Student: The target is a minor tail protein: MFHPKREVYYTIDAFDLNELVEGEFGFAWDFVAAEECSNDSAHVIHPDSSGLSEDDEIQYVPARTIIGELVKREILPSGKYLVEVCW

The starting nanobody, numbered sequentially along its chain, is: QVQLQESGGGLVQAGGSLRLSCAASGRRFRLFKMGWFRQAPGKEREFVAAISFSGRRTNYADSVKGRFTISRDNAKNTVYLQMNSLKPEDTAVYYCAAEAIVRGEDGADYWGQGTQVTVSS

Predicted complex (target, then binder):
């Protein structure tokens, strides 16, 4: 297969990410709702290092912060994430 | 990286049952989707069943729905396929497969060596 240039991304399905978040953090969080996005789409997420605050309203935490916390906890590898949303 | 080893195959009469096991070794088994595929002689490998990394979601080929059940035990790093009401057309080599929910650029899937299931009339 021909690839003249590539950035290294990790890929995860939004449903798997939702399940992972619920399993690891114990709360319901939904990528589609948090990112206000449509089905049948893919979104590049650059994890940040903000961390989760005790004051966060969980449903409003952006994906970059959720994935950032998973990376900080060494649950996910460090890198950019392509989150795929399928209907 | 993950290594997969199937067991539990054998010869069984039609109408009988078998339980296949797939032992996984390697890190982060709990972050892998698992599945079973099968391949009969002269045919392409076909999907049989899949289970999400958490075990909450399962999916089956139409030809096995109601007869086969996939399950997993994350504490034992093991996936199972319970096969009931077996038919001669279920005769195949059954393969365990694993796919990480976090996929890198290479997108590699992992496969076992397979276990033979033979269903006699």
């Amino acid at each position: 297969m021909f690839h003249p240039k590539r950035e290294v991304y990790y890929t995860i399905d939004a449903f798997d990410l939702n399940e992972l978040v619920e399993g690891e953090f114990g709360f319901a969080w939904d990528f589609v709702a948090a990112e206000e996005c449509s089905n049948d789409s893919a979104h590049v997420i650059h994890p940040d290092s903000s961390g989760l605050s005790e004051d966060d309203e969980i449903q409003y935490v952006p994906a970059r912060t959720i994935i950032g916390e998973l990376v900080k906890r060494e649950i996910l590898p460090s890198g950019k994430y392509l989150v795929e949303v399928c209907w | 990286q993950v290594q997969l080893q199937e067991s539990g195959g054998g010869l069984v009469q039609a109408g009988g049952s078998l339980r296949l096991s797939c032992a996984a070794s390697g890190r982060r088994f709990r972050l892998f989707k698992m599945g079973w595929f099968r391949q009969a002689p002269g045919k392409e490998r076909e999907f049989v069943a899949a289970i999400s990394f958490s075990g909450r979601r399962t999916n089956y080929a139409d030809s096995v729905k109601g007869r086969f059940t996939i399950s997993r035990d994350n504490a034992k790093n093991t996936v199972y396929l319970q096969m009931n009401s077996l038919k001669p057309e279920d005769t195949a080599v059954y393969y365990c497969a694993a796919e990480a929910i976090v996929r890198g650029e290479d997108g590699a899937d992992y496969w076992g060596q397979g276990t033979q299931v033979t269903v006699s009339s």

How does it sit?

Tutor: Every structure and outcome here is a model's prediction, untested by experiment. CDR1 and CDR2 face an acidic helical stretch of the target. The binder's R30 forms a salt bridge with E24, K33 with D16, R56 with E22, and R57 with D16 and E19. Its S54 hydrogen-bonds to E19, and F53 rests on D16, E19 and L20. In CDR3, I101 lies against the target's D16, V102 against Y10 and P77, and R103 pairs backbones with strand residue T11. Each trial edits the parent, the best design so far.

Student: What do L31F, S52F, S54P and R57Q do?

Tutor: They bring a large predicted loss, with no reliable pose. Proline cannot make S54's hydrogen bond to the target's E19, and glutamine lacks R57's charge, but the blame cannot be divided among these edits.

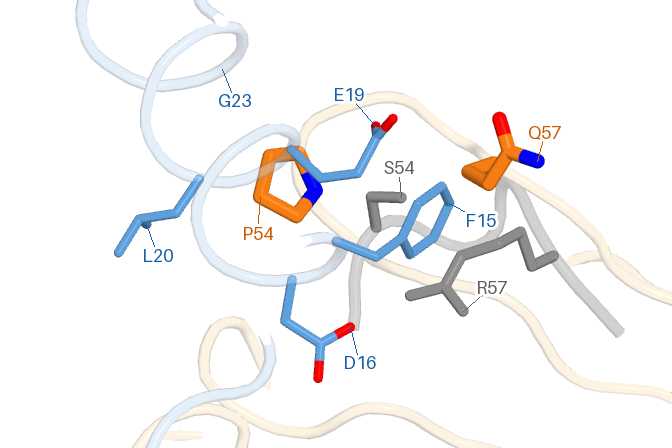
R57Q and S54P near the target's F15, D16 and E19, with old side chains gray, new ones orange and target residues blue. Dashes in these pictures mark polar contacts in a single prediction; the text follows the consensus of the predictions, so the two can differ.

Student: And I101T, in CDR3?

Tutor: It comes out behind in the prediction. Threonine still meets the target's D16 and adds I12, so the contacts alone don't explain it. Perhaps a smaller, more polar side chain fills this spot less well.

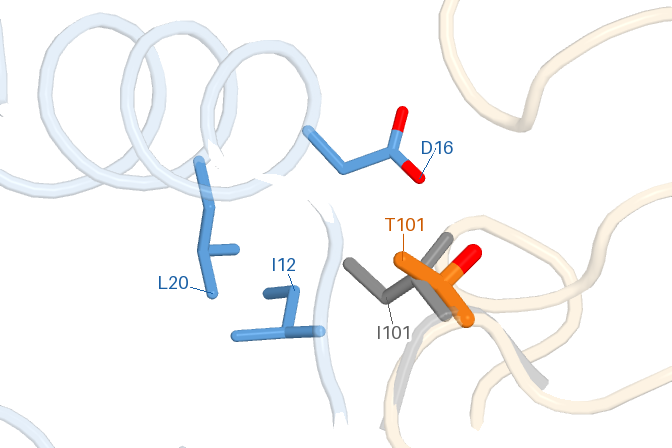
I101T with the target's I12, D16 and L20.

Student: What about K33F, F53L, I101A and R103I?

Tutor: A predicted loss. F33 leans on the target's D16 without a salt bridge, L53 trades the ring's packing for a backbone hydrogen bond to E19, and A101 only grazes the surface. Any of these could contribute. I103 keeps the pairing with T11, which uses only backbone atoms.

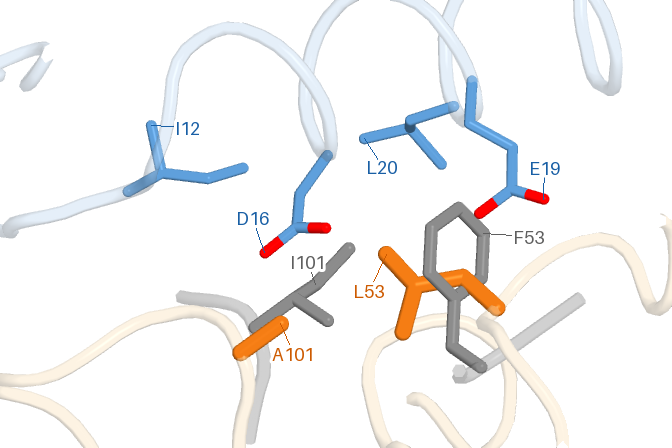
F53L and I101A with the target's I12, D16, E19 and L20.

Student: Next come R30P and S52D.

Tutor: The prediction is about level, so the parent stays. Position 30 loses its bridge to the target's E24, and D52 puts a negative charge beside E19, while the binder's R56 gains a bridge to E19. That may compensate, or the E24 bridge may matter little.

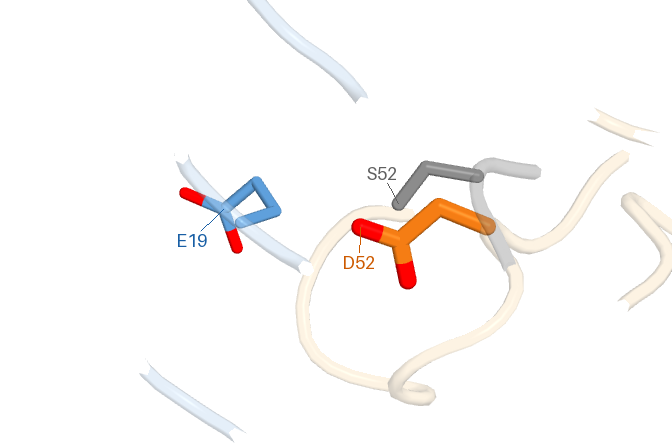
S52D beside the target's E19.

Student: How do R56L and V102I fare?

Tutor: No real predicted change. L56 gives up the bridge to the target's E22 and rests on E19, while I102 adds L76 to its Y10 and P77 contacts. The effects could cancel, or both be small.

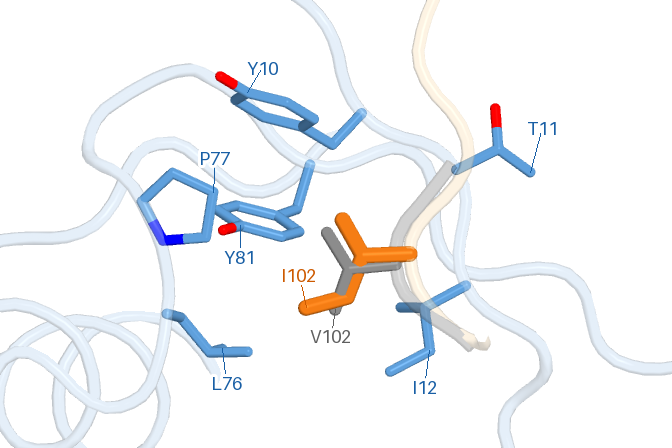
V102I among the target's Y10, L76 and P77.

Student: And S52K with F53W, both in CDR2?

Tutor: The pair comes out behind in the prediction. K52 gains a salt bridge to the target's D16, while W53 leaves D16 and extends to G23 and E24. The larger ring may sit less well, though neither edit is isolated.

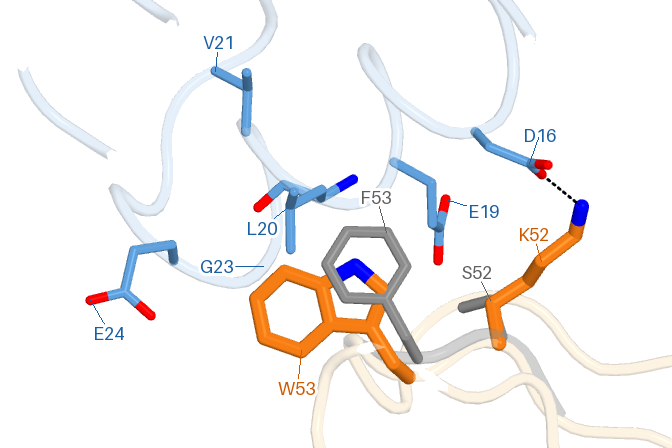
F53W and S52K near the target's D16, E19, L20 and E24, with the old binder laid onto the new pose.

Student: What does V102F do?

Tutor: It roughly ties with the parent in the prediction. Like isoleucine, phenylalanine reaches the target's L76 as well as Y10 and P77. This patch seems to accept hydrophobic side chains of several sizes without rewarding bulk.

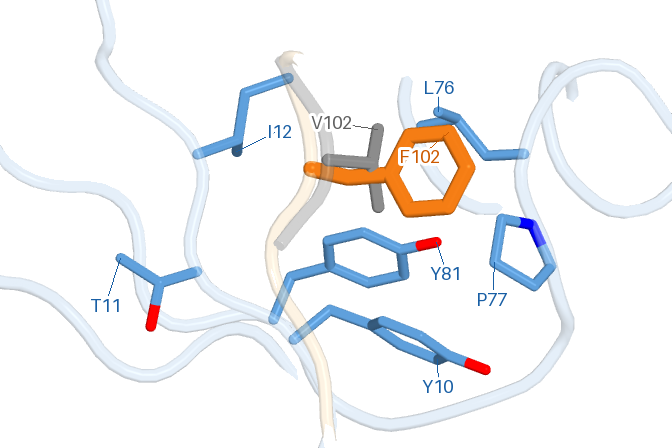
V102F among the target's Y10, L76 and P77.

Student: What about K33N, in CDR1?

Tutor: A predicted gain, and it becomes the parent. A hydrogen bond replaces the salt bridge to the target's D16, and the binder's S54 adds a backbone hydrogen bond to E19. With R57 already supplying charge to D16, a short, neutral partner may fit better here.

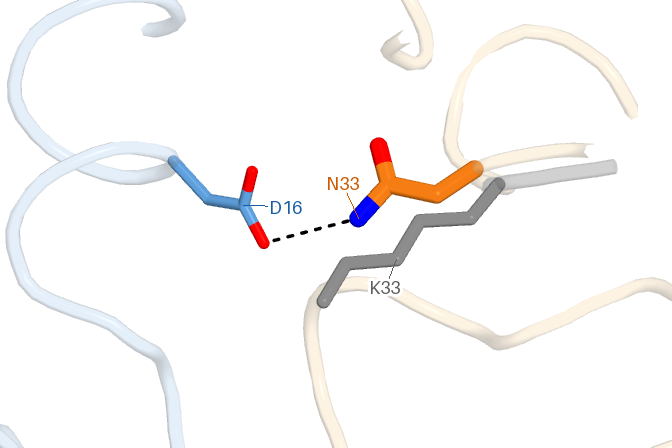
K33N beside the target's D16.

Student: Then L31Y, F53L, R57L and I101V?

Tutor: They come out far behind in the prediction, with no dependable placement. The F53 ring and R57's bridges to the target's D16 and E19 go together, so the cause is unresolved.

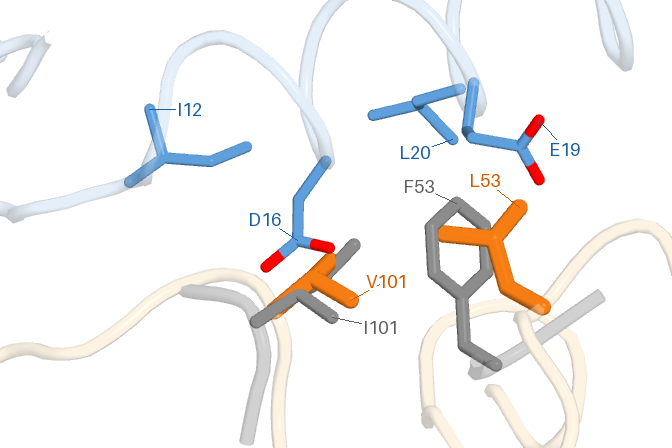
F53L and I101V with the target's I12, D16, E19 and L20.

Student: How about R30E, F53Y, S54D and R57K?

Tutor: The predicted loss is large, and the pose is uncertain. Lysine keeps the charge at 57, but E30 and D54 put acids where the parent meets the target's E24 and E19. Repulsion is one plausible cause.

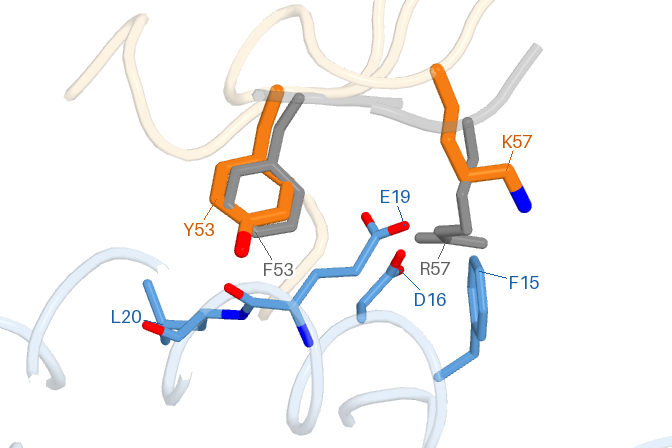
F53Y and R57K near the target's F15, D16, E19 and L20.

Student: And F53Y with R57I?

Tutor: Another large predicted loss without a trustworthy pose. Tyrosine adds a hydroxyl to the ring that lay on the target's L20, and isoleucine cannot form R57's salt bridges. Either could be responsible.

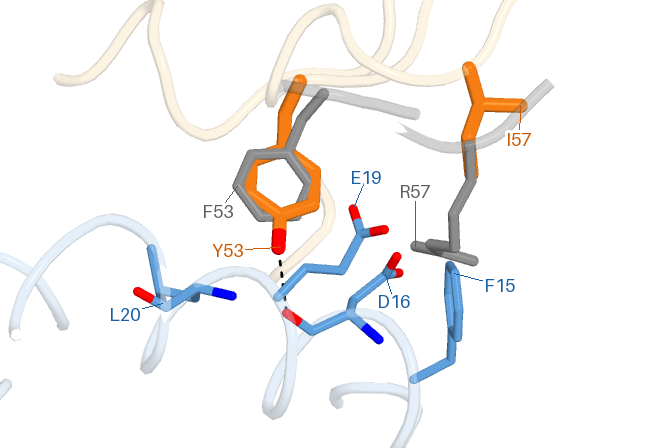
F53Y and R57I near the target's F15, D16, E19 and L20.

Student: What do G104L and E105P do in CDR3?

Tutor: They come out ahead in the prediction, and both carry forward. Glycine only skimmed the target's Y9 and Y10, whereas leucine settles against Y10. Proline brushes Y9, removes an acid near the target's E7 and may stiffen the loop. The binder's R28 also gains a hydrogen bond to the backbone of I75. The credit belongs to the pair.

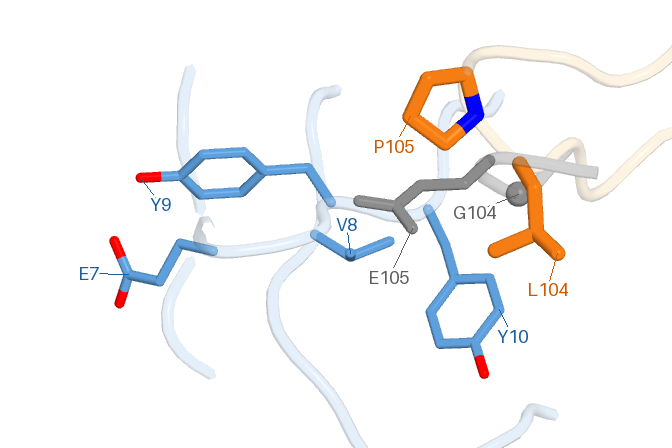
G104L and E105P along the target's E7, V8, Y9 and Y10.

Student: Next are R30H, S52I, F53Q and L104F.

Tutor: These fall far behind in the prediction. H30 swaps the bridge to the target's E24 for a bond to I75's backbone, and F104 adds V8. Meanwhile, binder positions 52 and 54 lose their hydrogen bonds to E19, and Q53 keeps only L20. A loosened hold on the helix is the likely cost.

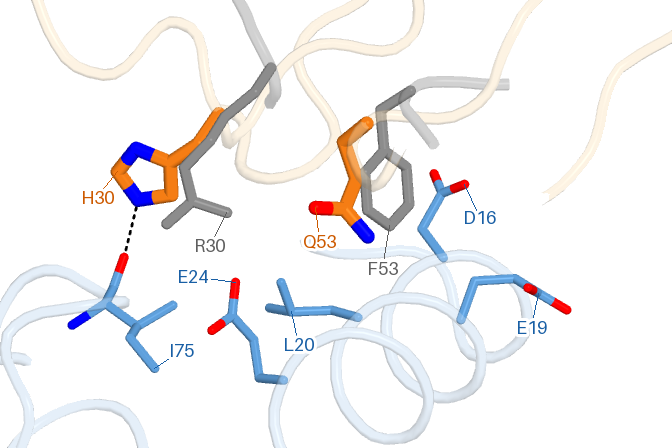
F53Q and R30H with the target's D16, E19, L20, E24 and I75.

Student: What about S54R, G55Y, R57N and P105F?

Tutor: A large predicted loss, with no settled pose to inspect. Asparagine cannot reproduce R57's bridges to the target's D16 and E19, and replacing glycine may strain CDR2, but these remain guesses.

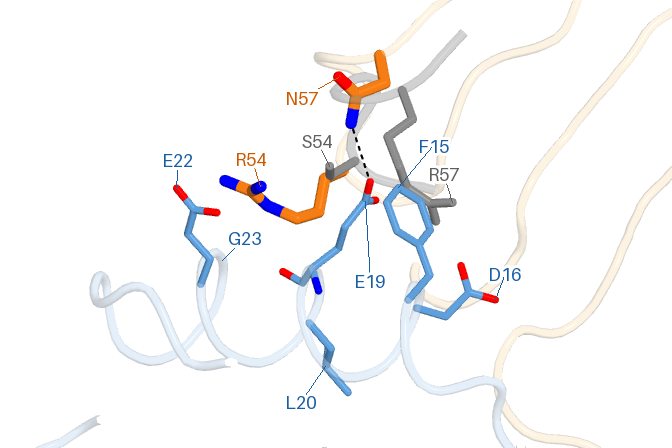
S54R and R57N near the target's F15, D16, E19 and E22.

Student: And S54K, R56K, E99W and G107S?

Tutor: Together they give a predicted gain and form the new parent. Where serine met only the target's E19, K54 lies along E19 and G23 and forms a salt bridge with E24. K56 keeps the bridge to E22. In CDR3, W99 and S107 make no lasting contact, though I101 now reaches the target's I12. K54 is a tempting explanation, but it is not isolated.

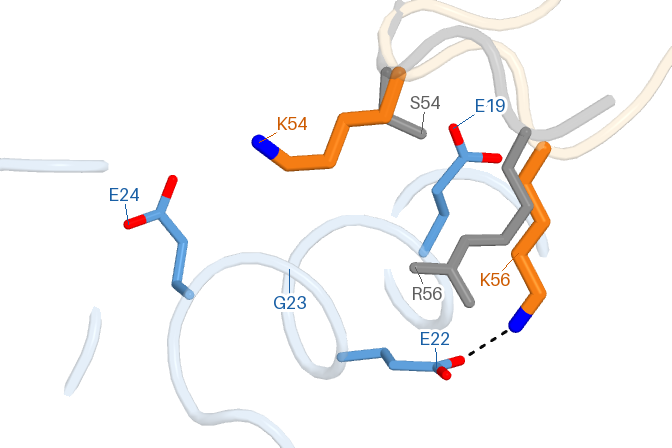
S54K and R56K with the target's E19, E22, G23 and E24.

Student: How do N33D and K56R fare?

Tutor: They come out behind in the prediction. R56 retains the bridge to the target's E22, while D33 replaces a hydrogen bond to D16 with a like charge beside it. That repulsion is the likelier culprit.

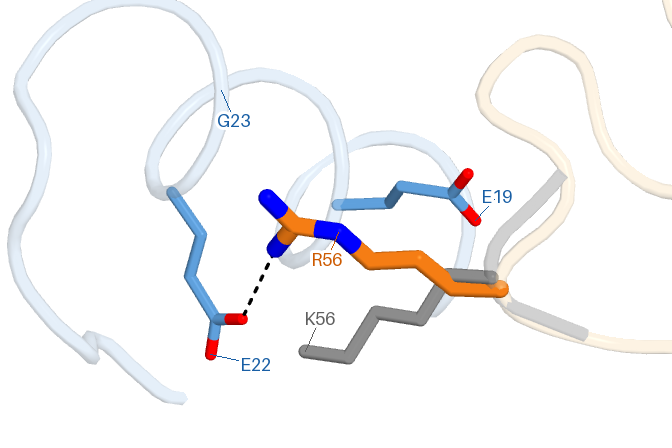
K56R with the target's E19, E22 and G23.

Student: What does I101F do?

Tutor: It brings a large predicted loss. The ring adds the target's L20 and L76 to I12 and D16, but the binder's V102 loses P77 and K54 loses G23. The bulk may push neighbors out of place.

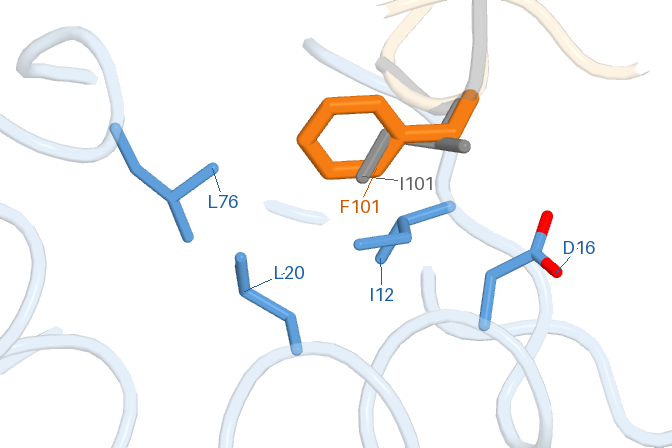
I101F among the target's I12, D16, L20 and L76.

Student: And I101Y?

Tutor: It too comes out far behind in the prediction. Tyrosine touches the same target residues as phenylalanine, but without those losses nearby, so the contacts leave the result unexplained. The site may simply suit isoleucine's shape better than a ring.

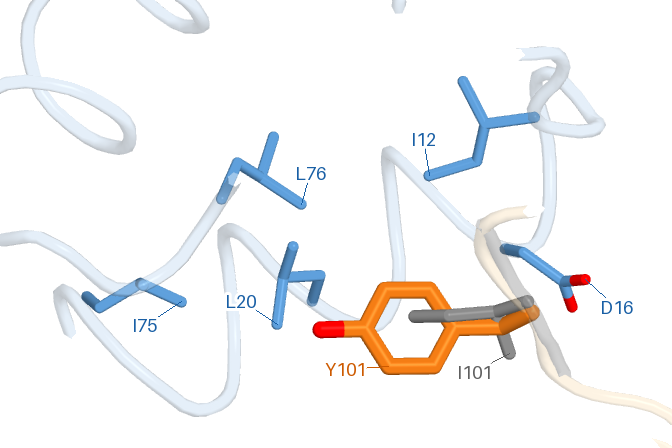
I101Y among the target's I12, D16, L20, I75 and L76.

Student: What about R57V?

Tutor: The predicted loss is large. Arginine lay against the target's F15 and D16 and bridged D16 and E19, whereas valine hardly reaches E19. This lone edit suggests that R57's length and charge anchor the interface, which fits the large losses in every other trial replacing it.

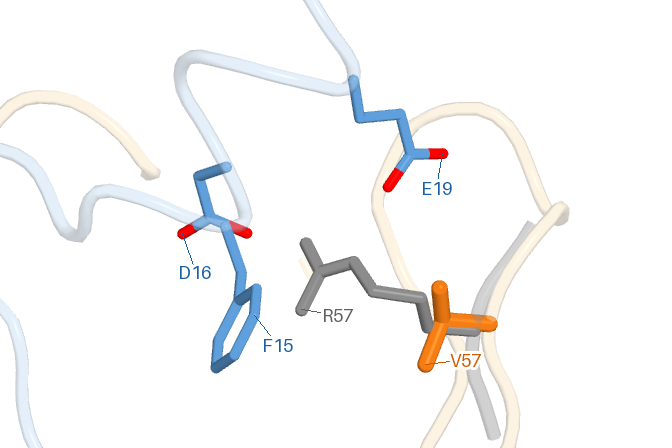
R57V with the target's F15, D16 and E19.

Student: Which design is best overall?

Tutor: The one carrying K33N, S54K, R56K, E99W, G104L, E105P and G107S. It comes out far ahead of the start in the prediction, with a confidently modelled interface: QVQLQESGGGLVQAGGSLRLSCAASGRRFRLFNMGWFRQAPGKEREFVAAISFKGKRTNYADSVKGRFTISRDNAKNTVYLQMNSLKPEDTAVYYCAAWAIVRLPDSADYWGQGTQVTVSS

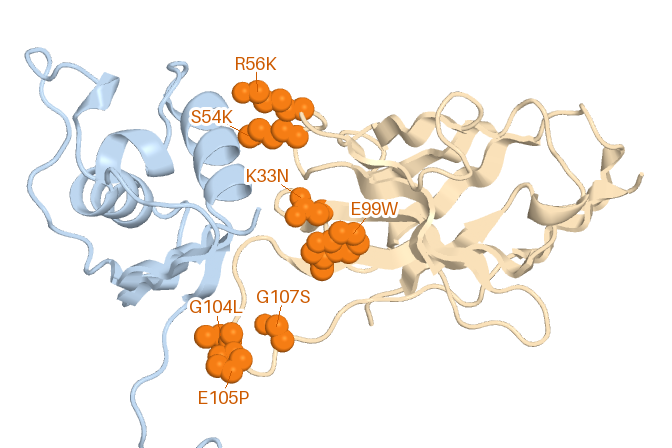
The final complex, with the target pale blue, the binder pale orange and side chains that differ from the start as orange spheres.

Student: So what does this target want from a binder?

Tutor: Against its acidic helix, the predictions favor arginine at binder position 57 for D16 and E19, neutral asparagine at 33 for D16, and isoleucine at 101 against I12 and D16. The best design also has serine at 52 bonding to E19, phenylalanine at 53 over L20, and lysines at 54 and 56 reaching E24 and E22, though these were only ever changed in combination.

Along the target's strand, the predictions favor keeping position 103's backbone paired with T11, a hydrophobic residue at 102 against Y10 and P77, and leucine and proline together at 104 and 105, against Y10 and V8. They argue against replacing R57, putting rings or threonine at 101, and probably placing an acid beside D16. Extra contacts alone do not make a predicted gain.